Researcher: This site on a ketosteroid isomerase-like protein from Actinomycetota mixes acidic loops with hydrophobic side chains. An antibody Fv has to cover the greasy surface without stranding the carboxylates.

The target is: MATIPADRTDPDVALVLACYEAYARGDIDAAVAALHPDVEWIEPEEFPGGGRRTGPAAVAQYLRDSHALWRELTSEPTPYRRGEEIVIVHRIHGRLADGTPHEMTAADVFTLRHGRVVRMHAYADPADVL

The starting design is: VH: QVQLQESGPGLVKPSETLSLTCTVSGFSPKWFPLHWVRQAPGKGLEWLGVIINEGETSYNTPFTSRLTISVDTSKNQFSLKLSSVTAADTAVYYCARESFFLLTHWGQGTLVTVSS VL: EIVLTQSPDFQSVTPKEKVTITCRASQSVIIFLHWYQQKPDQSPKLLIKHATGLFSGIPSRFSGSGSGTDFTLTINSLEAEDAATYYCQQALSYPLTFGQGTKLEIK

Computed backbone of the complex, before any changes:
Amino acid sequence: MATIPADRTDPDVALVLACYEAYARGDIDAAVAALHPDVEWIEPEEFPGGGRRTGPAAVAQYLRDSHALWRELTSEPTPYRRGEEIVIVHRIHGRLADGTPHEMTAADVFTLRHGRVVRMHAYADPADVL
Amino acid sequence: QVQLQESGPGLVKPSETLSLTCTVSGFSPKWFPLHWVRQAPGKGLEWLGVIINEGETSYNTPFTSRLTISVDTSKNQFSLKLSSVTAADTAVYYCARESFFLLTHWGQGTLVTVSS
Amino acid sequence: EIVLTQSPDFQSVTPKEKVTITCRASQSVIIFLHWYQQKPDQSPKLLIKHATGLFSGIPSRFSGSGSGTDFTLTINSLEAEDAATYYCQQALSYPLTFGQGTKLEIK
Repeated sequence: MATIPADRTDPDVALVLACYEAYARGDIDAAVAALHPDVEWIEPEEFPGGGRRTGPAAVAQYLRDSHALWRELTSEPTPYRRGEEIVIVHRIHGRLADGTPHEMTAADVFTLRHGRVVRMHAYADPADVL
Repeated sequence: QVQLQESGPGLVKPSETLSLTCTVSGFSPKWFPLHWVRQAPGKGLEWLGVIINEGETSYNTPFTSRLTISVDTSKNQFSLKLSSVTAADTAVYYCARESFFLLTHWGQGTLVTVSS
Repeated sequence: EIVLTQSPDFQSVTPKEKVTITCRASQSVIIFLHWYQQKPDQSPKLLIKHATGLFSGIPSRFSGSGSGTDFTLTINSLEAEDAATYYCQQALSYPLTFGQGTKLEIK
């Protein structure tokens, strides 16, 4: 299954990108608004708080903890399609809580059903999904 | 499977340049910070520096004038050059991959001896 | 530069004992403090990530605690194969720094 640049006017792609925009501004309630009640959310083991969690409340807590590590944060998501999945190559950069400049990139794979996110699986190496 | 492997000469003469290569597999080096760390015999671990993306570097202060780290992503390799070596540079040299502030994978290490 | 000071430098221990190793940072590293085990002639092995997280494949007798400047590695029931040197390492800012190491030997 080939991974190709996504159409940003696709409603599902636009919905996912809006979640990243909300996360970047620290509006975690908005960032999790489109999550299915039974959403499965999987983060790489090497991330703080890495592992599997279920449901919007657990995801919101993870996202708050993650956002709090940054003093300044810029989120640069780039959307792709892999079959029915949306792959976001997410470059995040800015300053950590102590002011140190830093950046990272991961690939977040979203599965949606009826306009709701039912699964997100983040990969530390974008090549694993591109 | 993520793997890193150091290679290079085990013996270097004083005043010459120590040159090592780390060959990586199982991941795309362009997405991860890549580090060099060394350990003199019987001593602790000493961070040397990092290369980020395809060119940005940060070096530990004592090494800024002598150390060069570079990467060739097309060959899945990154390298270390340390100029003007002395016996104090005798150490086991490790390459390592970082993911989000964590050195998750290390090479097996290679001993470099600086001797006449 | 963030200096990490471990205690003790050396400890002779008996199997089944609980062992505690501490690491103090000269300034806060938040949660970006990791613990490694190193046996002779081997590369360092990650034990504890982000102060408290047990890394994959590491026995549950190992645990980590702390945040900010004071951190602890605990081995709840020491086994003979745990004889090694242990290092804390901060990853909040470059240059990355390691503690001086704590060597555990079996009596």

Modeller: Every structure and change in binding here is a prediction, not a measurement. HC and LC mark the antibody's heavy and light chains, each numbered sequentially. Each mutant is compared with the working design, the best so far.

Researcher: Verdict on HC F100P, in CDR-H3?

Modeller: Predicted neutral. Phenylalanine lies against target Phe47, Pro48 and Met104, and proline keeps all but Pro48. LC Phe55 also loses target Glu45. The aromatic ring seems to offer little net benefit, but neutral replacements are not carried forward.

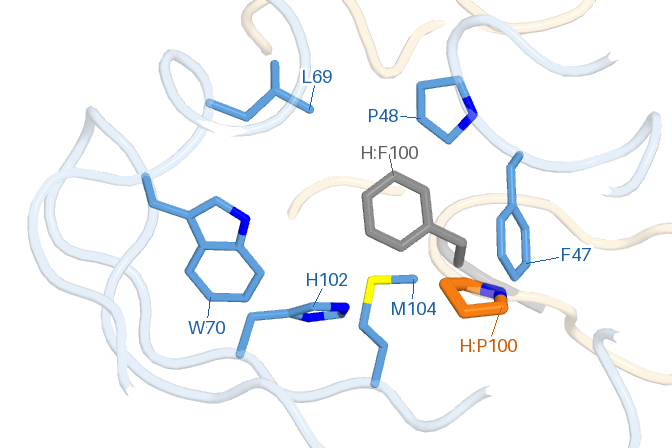
HC F100P near target Phe47, Pro48 and Met104, with the old side chain gray, the new orange and target residues blue. Throughout, dashed lines are the polar contacts of just the one model drawn; the text counts only contacts that most of the models share.

Researcher: Quick check on LC S93L, in CDR-L3: gain, loss, or wash?

Modeller: A predicted wash. Serine rests against target Thr100, whereas leucine only grazes target Asp98, apparently burying little of its extra surface.

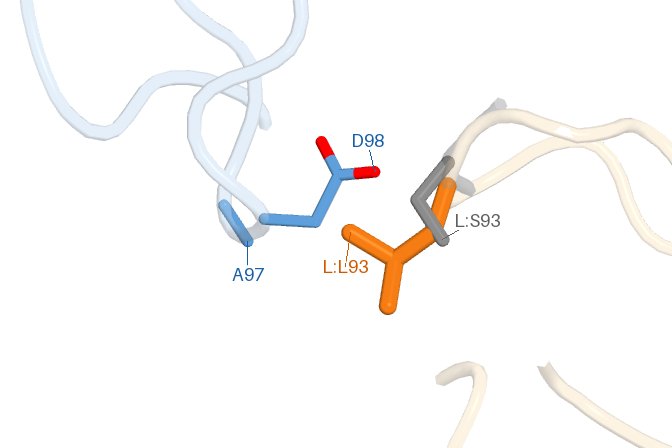
LC S93L near target Ala97 and Asp98, with the old binder overlaid on the new pose.

Researcher: How would you categorise LC S93G?

Modeller: Affinity-reducing, as modelled. With serine's contact to target Thr100 removed, no reliable binding arrangement emerges. Since leucine is tolerated, glycine may make this loop too flexible.

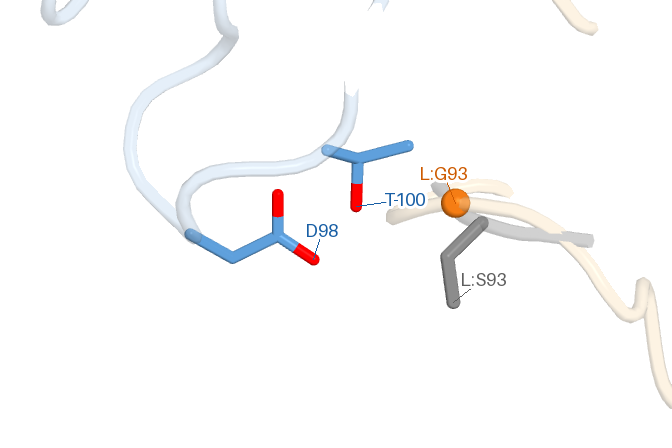
LC S93G beside target Asp98 and Thr100.

Researcher: Does the framework replacement LC K49R raise, lower, or preserve binding?

Modeller: It is predicted to preserve it. Arginine keeps lysine's packing and hydrogen bond to the target Glu45 backbone, trading the salt bridge for a bond to the target Gly50 backbone. Elsewhere, LC Ile31 gains target Leu69, while HC Trp31 loses target Val89, Thr105 and Pro126.

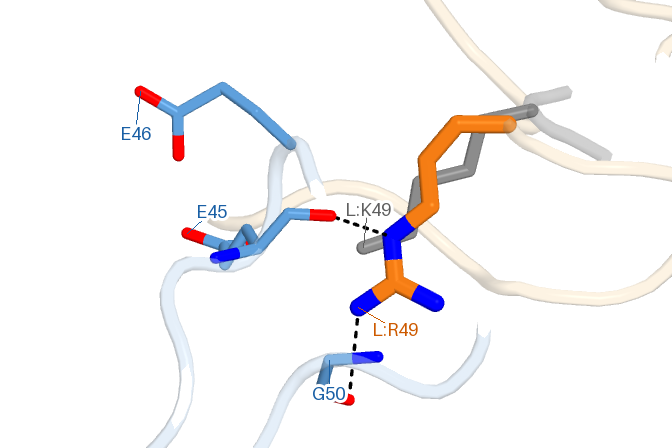
LC K49R with target Glu45, Glu46 and Gly50.

Researcher: Is the CDR-H3 mutant HC S99R going to bind worse?

Modeller: Yes, far worse by prediction. Serine nestles against target Glu46 and hydrogen-bonds to it. Arginine offers a complementary charge but is probably too bulky, although the mutant's placement is too uncertain to tell.

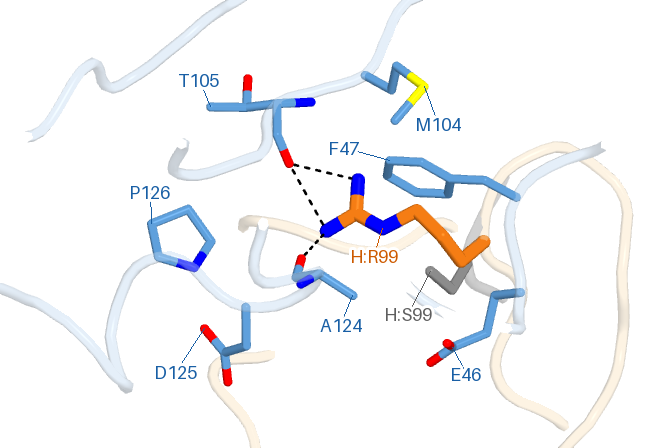
HC S99R with target Glu46, Phe47 and Met104.

Researcher: Verdict on LC F55M, in CDR-L2?

Modeller: Neutral, as computed. Phenylalanine leans on target Glu45, which methionine only brushes. LC Ile31 picks up target Leu69 and HC Trp31 loses target Val89. The ring appears dispensable.

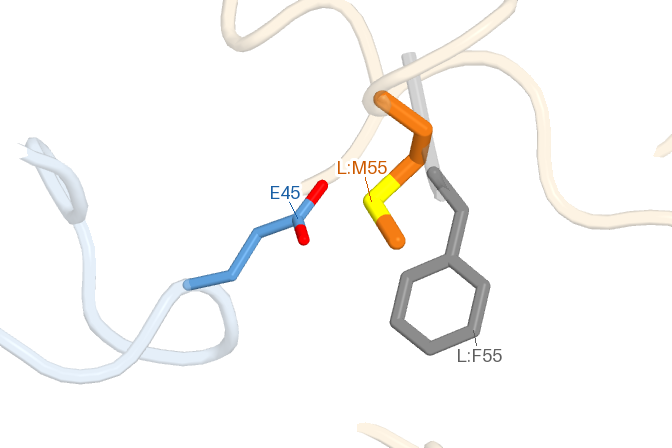
LC F55M beside target Glu45.

Researcher: HC F100L: gain, loss, or wash?

Modeller: A large predicted loss. Phenylalanine's contacts with target Phe47, Pro48 and Met104 give way to a complex with no dependable geometry. The contacts do not explain why proline is tolerated and leucine is not.

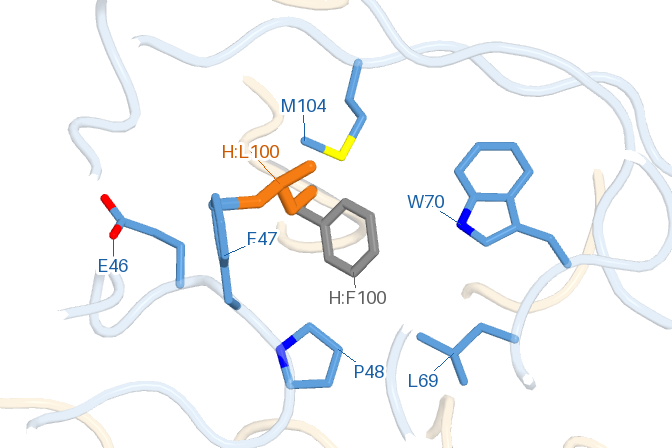
HC F100L among target Phe47, Pro48 and Met104.

Researcher: Categorise HC R97K, at the base of CDR-H3.

Modeller: Affinity-neutral in the prediction. Arginine's salt bridge to target Glu46 goes, lysine finds no lasting partner, and HC Trp31 loses target Val89. Keeping a positive charge nearby may be enough.

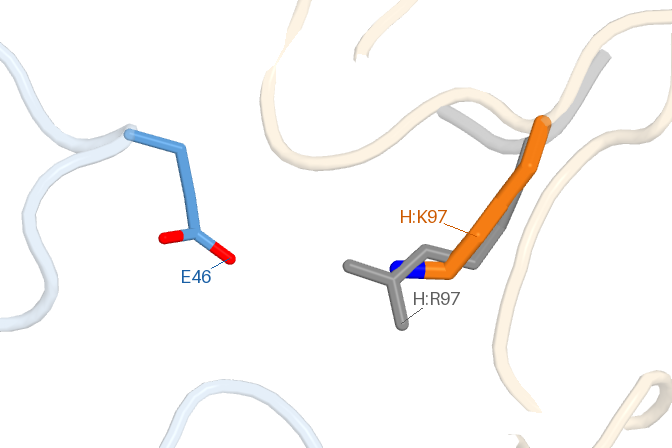
HC R97K near target Glu46.

Researcher: Does LC S56H, in CDR-L2, raise, lower, or preserve binding?

Modeller: It is expected to preserve it. The hydrogen bond to target Glu45 comes from this residue's backbone and survives the replacement. Histidine adds packing against that glutamate without evident benefit.

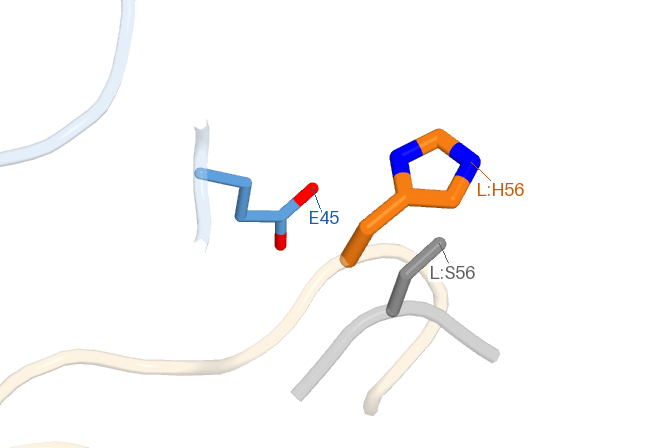
LC S56H beside target Glu45.

Researcher: Is HC F100G going to bind worse?

Modeller: No, it is predicted to bind far better, and it becomes the working design. Glycine only skims target Glu46 and the ring's former partners, Phe47, Pro48 and Met104. However, neighbouring HC Phe101 now settles onto target Pro48 and Met104, and the HC Asn53 backbone hydrogen-bonds to target Glu103. Glycine plausibly lets the loop reseat so that another residue covers the hydrophobic patch.

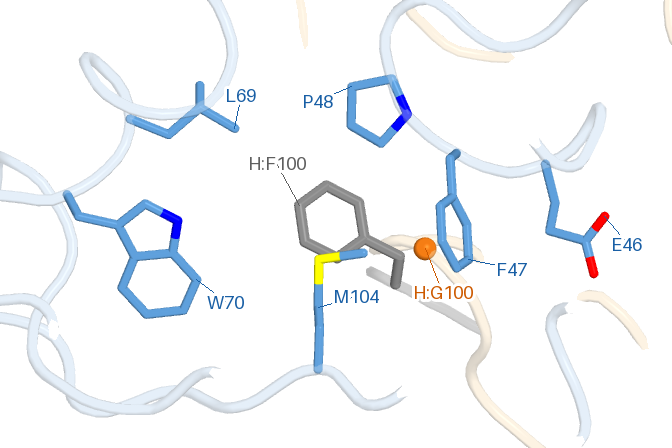
HC F100G with target Glu46, Phe47, Pro48 and Met104.

Researcher: Verdict on HC R97L?

Modeller: Strongly detrimental, as predicted. Arginine now only grazes target Glu46, and leucine makes no stable contact. Yet HC Ser99 and LC His50 both lose their hydrogen bonds to that glutamate, though LC His50 gains target Phe47. Given lysine's earlier tolerance, a long cationic side chain may support this polar network.

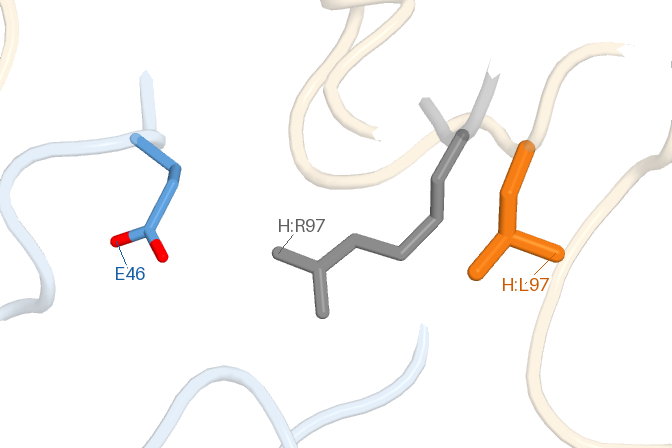
HC R97L near target Glu46.

Researcher: LC I30L, in CDR-L1: gain, loss, or wash?

Modeller: A computed wash. Neither isomer consistently reaches the target in this comparison, so moving the branch point probably matters little.

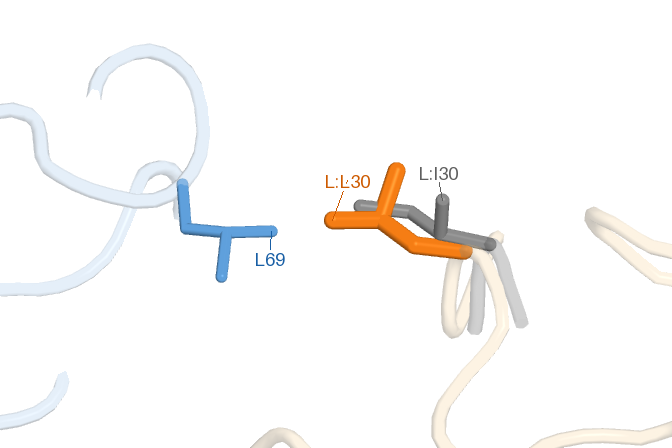
LC I30L near target Leu69.

Researcher: Categorise LC L92I, in CDR-L3.

Modeller: Predicted affinity-neutral. Leucine lightly touches target Leu96, Asp98 and Thr100, and isoleucine still brushes Leu96 and Asp98. Such loose packing seems to accept either shape.

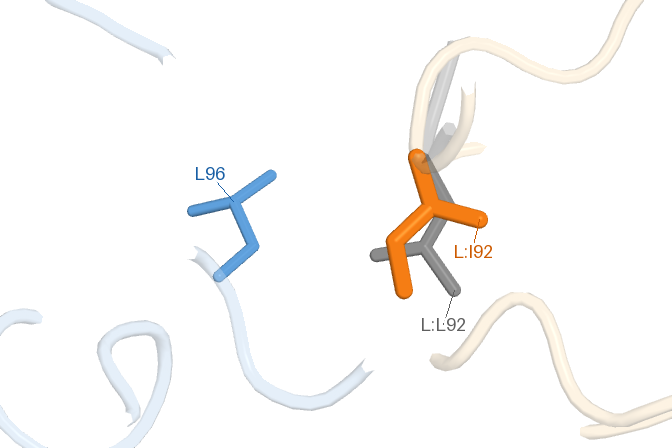
LC L92I beside target Leu96.

Researcher: Does HC I52T, in CDR-H2, raise, lower, or preserve binding?

Modeller: It raises predicted binding and joins the working design. Both residues sit against target Glu103, but a smaller, polar side chain plausibly suits a carboxylate better. HC Phe101 gains target Trp70, and LC Leu92 closes onto target Leu96 and Asp98. In exchange, HC Glu98 and LC Tyr94 lose hydrogen bonds to target His102.

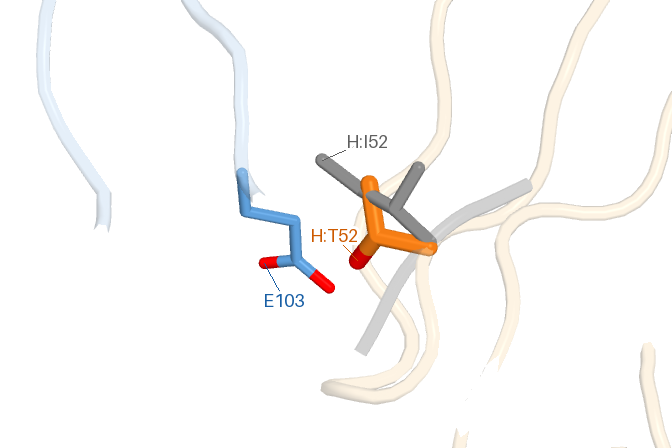
HC I52T beside target Glu103.

Researcher: Is HC G100A going to bind worse?

Modeller: Yes, far worse in the prediction. Alanine presses against target Glu46 and Phe47, which glycine scarcely touches, so closer contact need not help. Size alone cannot explain this position, since phenylalanine outranks leucine. The favored loop shape may need glycine's backbone freedom as well as its lack of a side chain.

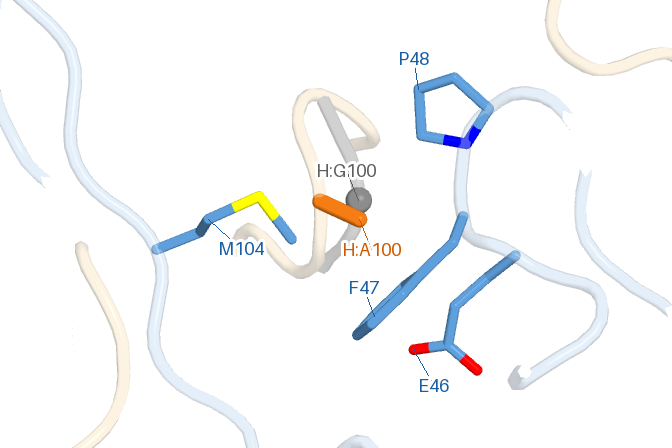
HC G100A with target Glu46, Phe47, Pro48 and Met104.

Researcher: Verdict on LC F32L, in CDR-L1?

Modeller: Predicted beneficial, and it is carried forward. Phenylalanine rests on target Leu69, while leucine only brushes that residue and target Pro48. HC Thr52 and the HC Glu54 backbone gain hydrogen bonds to target Glu103, and HC Glu98 regains its bond to target His102. Meanwhile, that histidine loses a bond from the LC Leu92 backbone and packing from LC Tyr94, and HC Phe101 leaves target Trp70. Reduced bulk may let the heavy chain seat better.

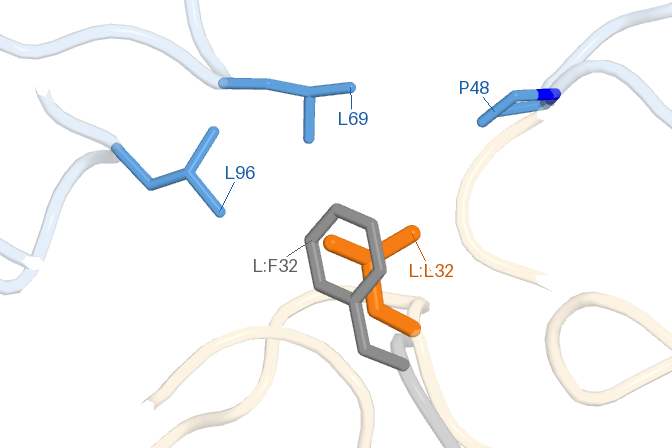
LC F32L near target Pro48, Leu69 and Leu96.

Researcher: HC R97S: gain, loss, or wash?

Modeller: A predicted loss. Arginine's glancing contact with target Glu46 disappears, as does HC Ser99's hydrogen bond to it. HC Thr52 and HC Glu54 also lose their bonds to target Glu103. As with leucine, removing the charge seems to unsettle bonds made by other residues.

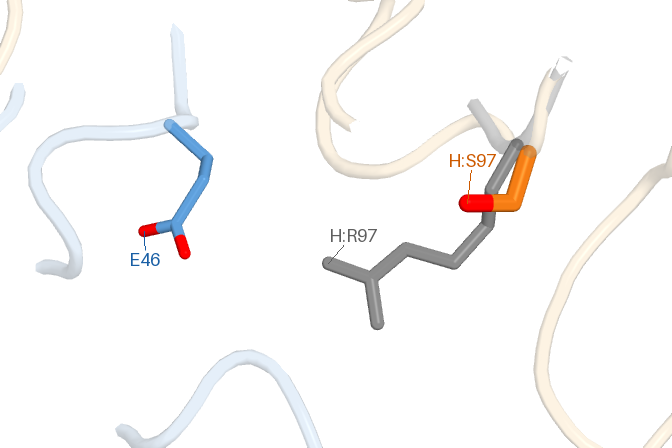
HC R97S near target Glu46.

Researcher: Which design ranks highest overall?

Modeller: The one carrying HC I52T/F100G and LC F32L. It has a confidently modelled interface and is predicted to bind far better than the start.

Its sequence is: VH: QVQLQESGPGLVKPSETLSLTCTVSGFSPKWFPLHWVRQAPGKGLEWLGVITNEGETSYNTPFTSRLTISVDTSKNQFSLKLSSVTAADTAVYYCARESGFLLTHWGQGTLVTVSS VL: EIVLTQSPDFQSVTPKEKVTITCRASQSVIILLHWYQQKPDQSPKLLIKHATGLFSGIPSRFSGSGSGTDFTLTINSLEAEDAATYYCQQALSYPLTFGQGTKLEIK

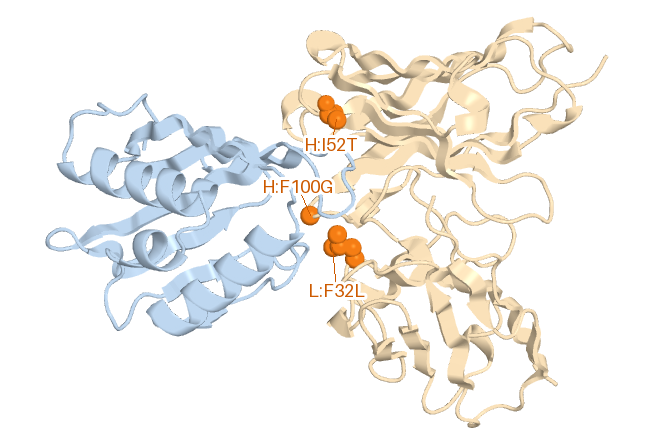
The final complex, target pale blue and binder pale orange, with HC I52T/F100G and LC F32L as orange spheres.

Researcher: What does this target want from a binder?

Modeller: The predictions favor aromatics over its hydrophobic patches: HC Phe101 on target Pro48, Leu96, His102 and Met104, and HC Trp31 on target Val89, Thr105, Pro126 and Leu130. Neither is replaced here, so their importance is inferred from contacts.

They also favor polar partners for the acidic residues. HC Ser99 bonds to target Glu46, while LC Lys49 and LC His50 hold the backbone of target Glu45 and Glu46. HC Thr52 and the adjoining backbone engage target Glu103, with HC Glu54 salt-bridging target Arg91, and LC Ser93 bonds to target Asp98.

For fit, they favor glycine at HC 100, leucine over phenylalanine at LC 32, and a positive side chain at HC 97, even when it hardly meets the target. They disfavor alanine or leucine at HC 100, arginine at HC 99, leucine or serine at HC 97, and glycine at LC 93.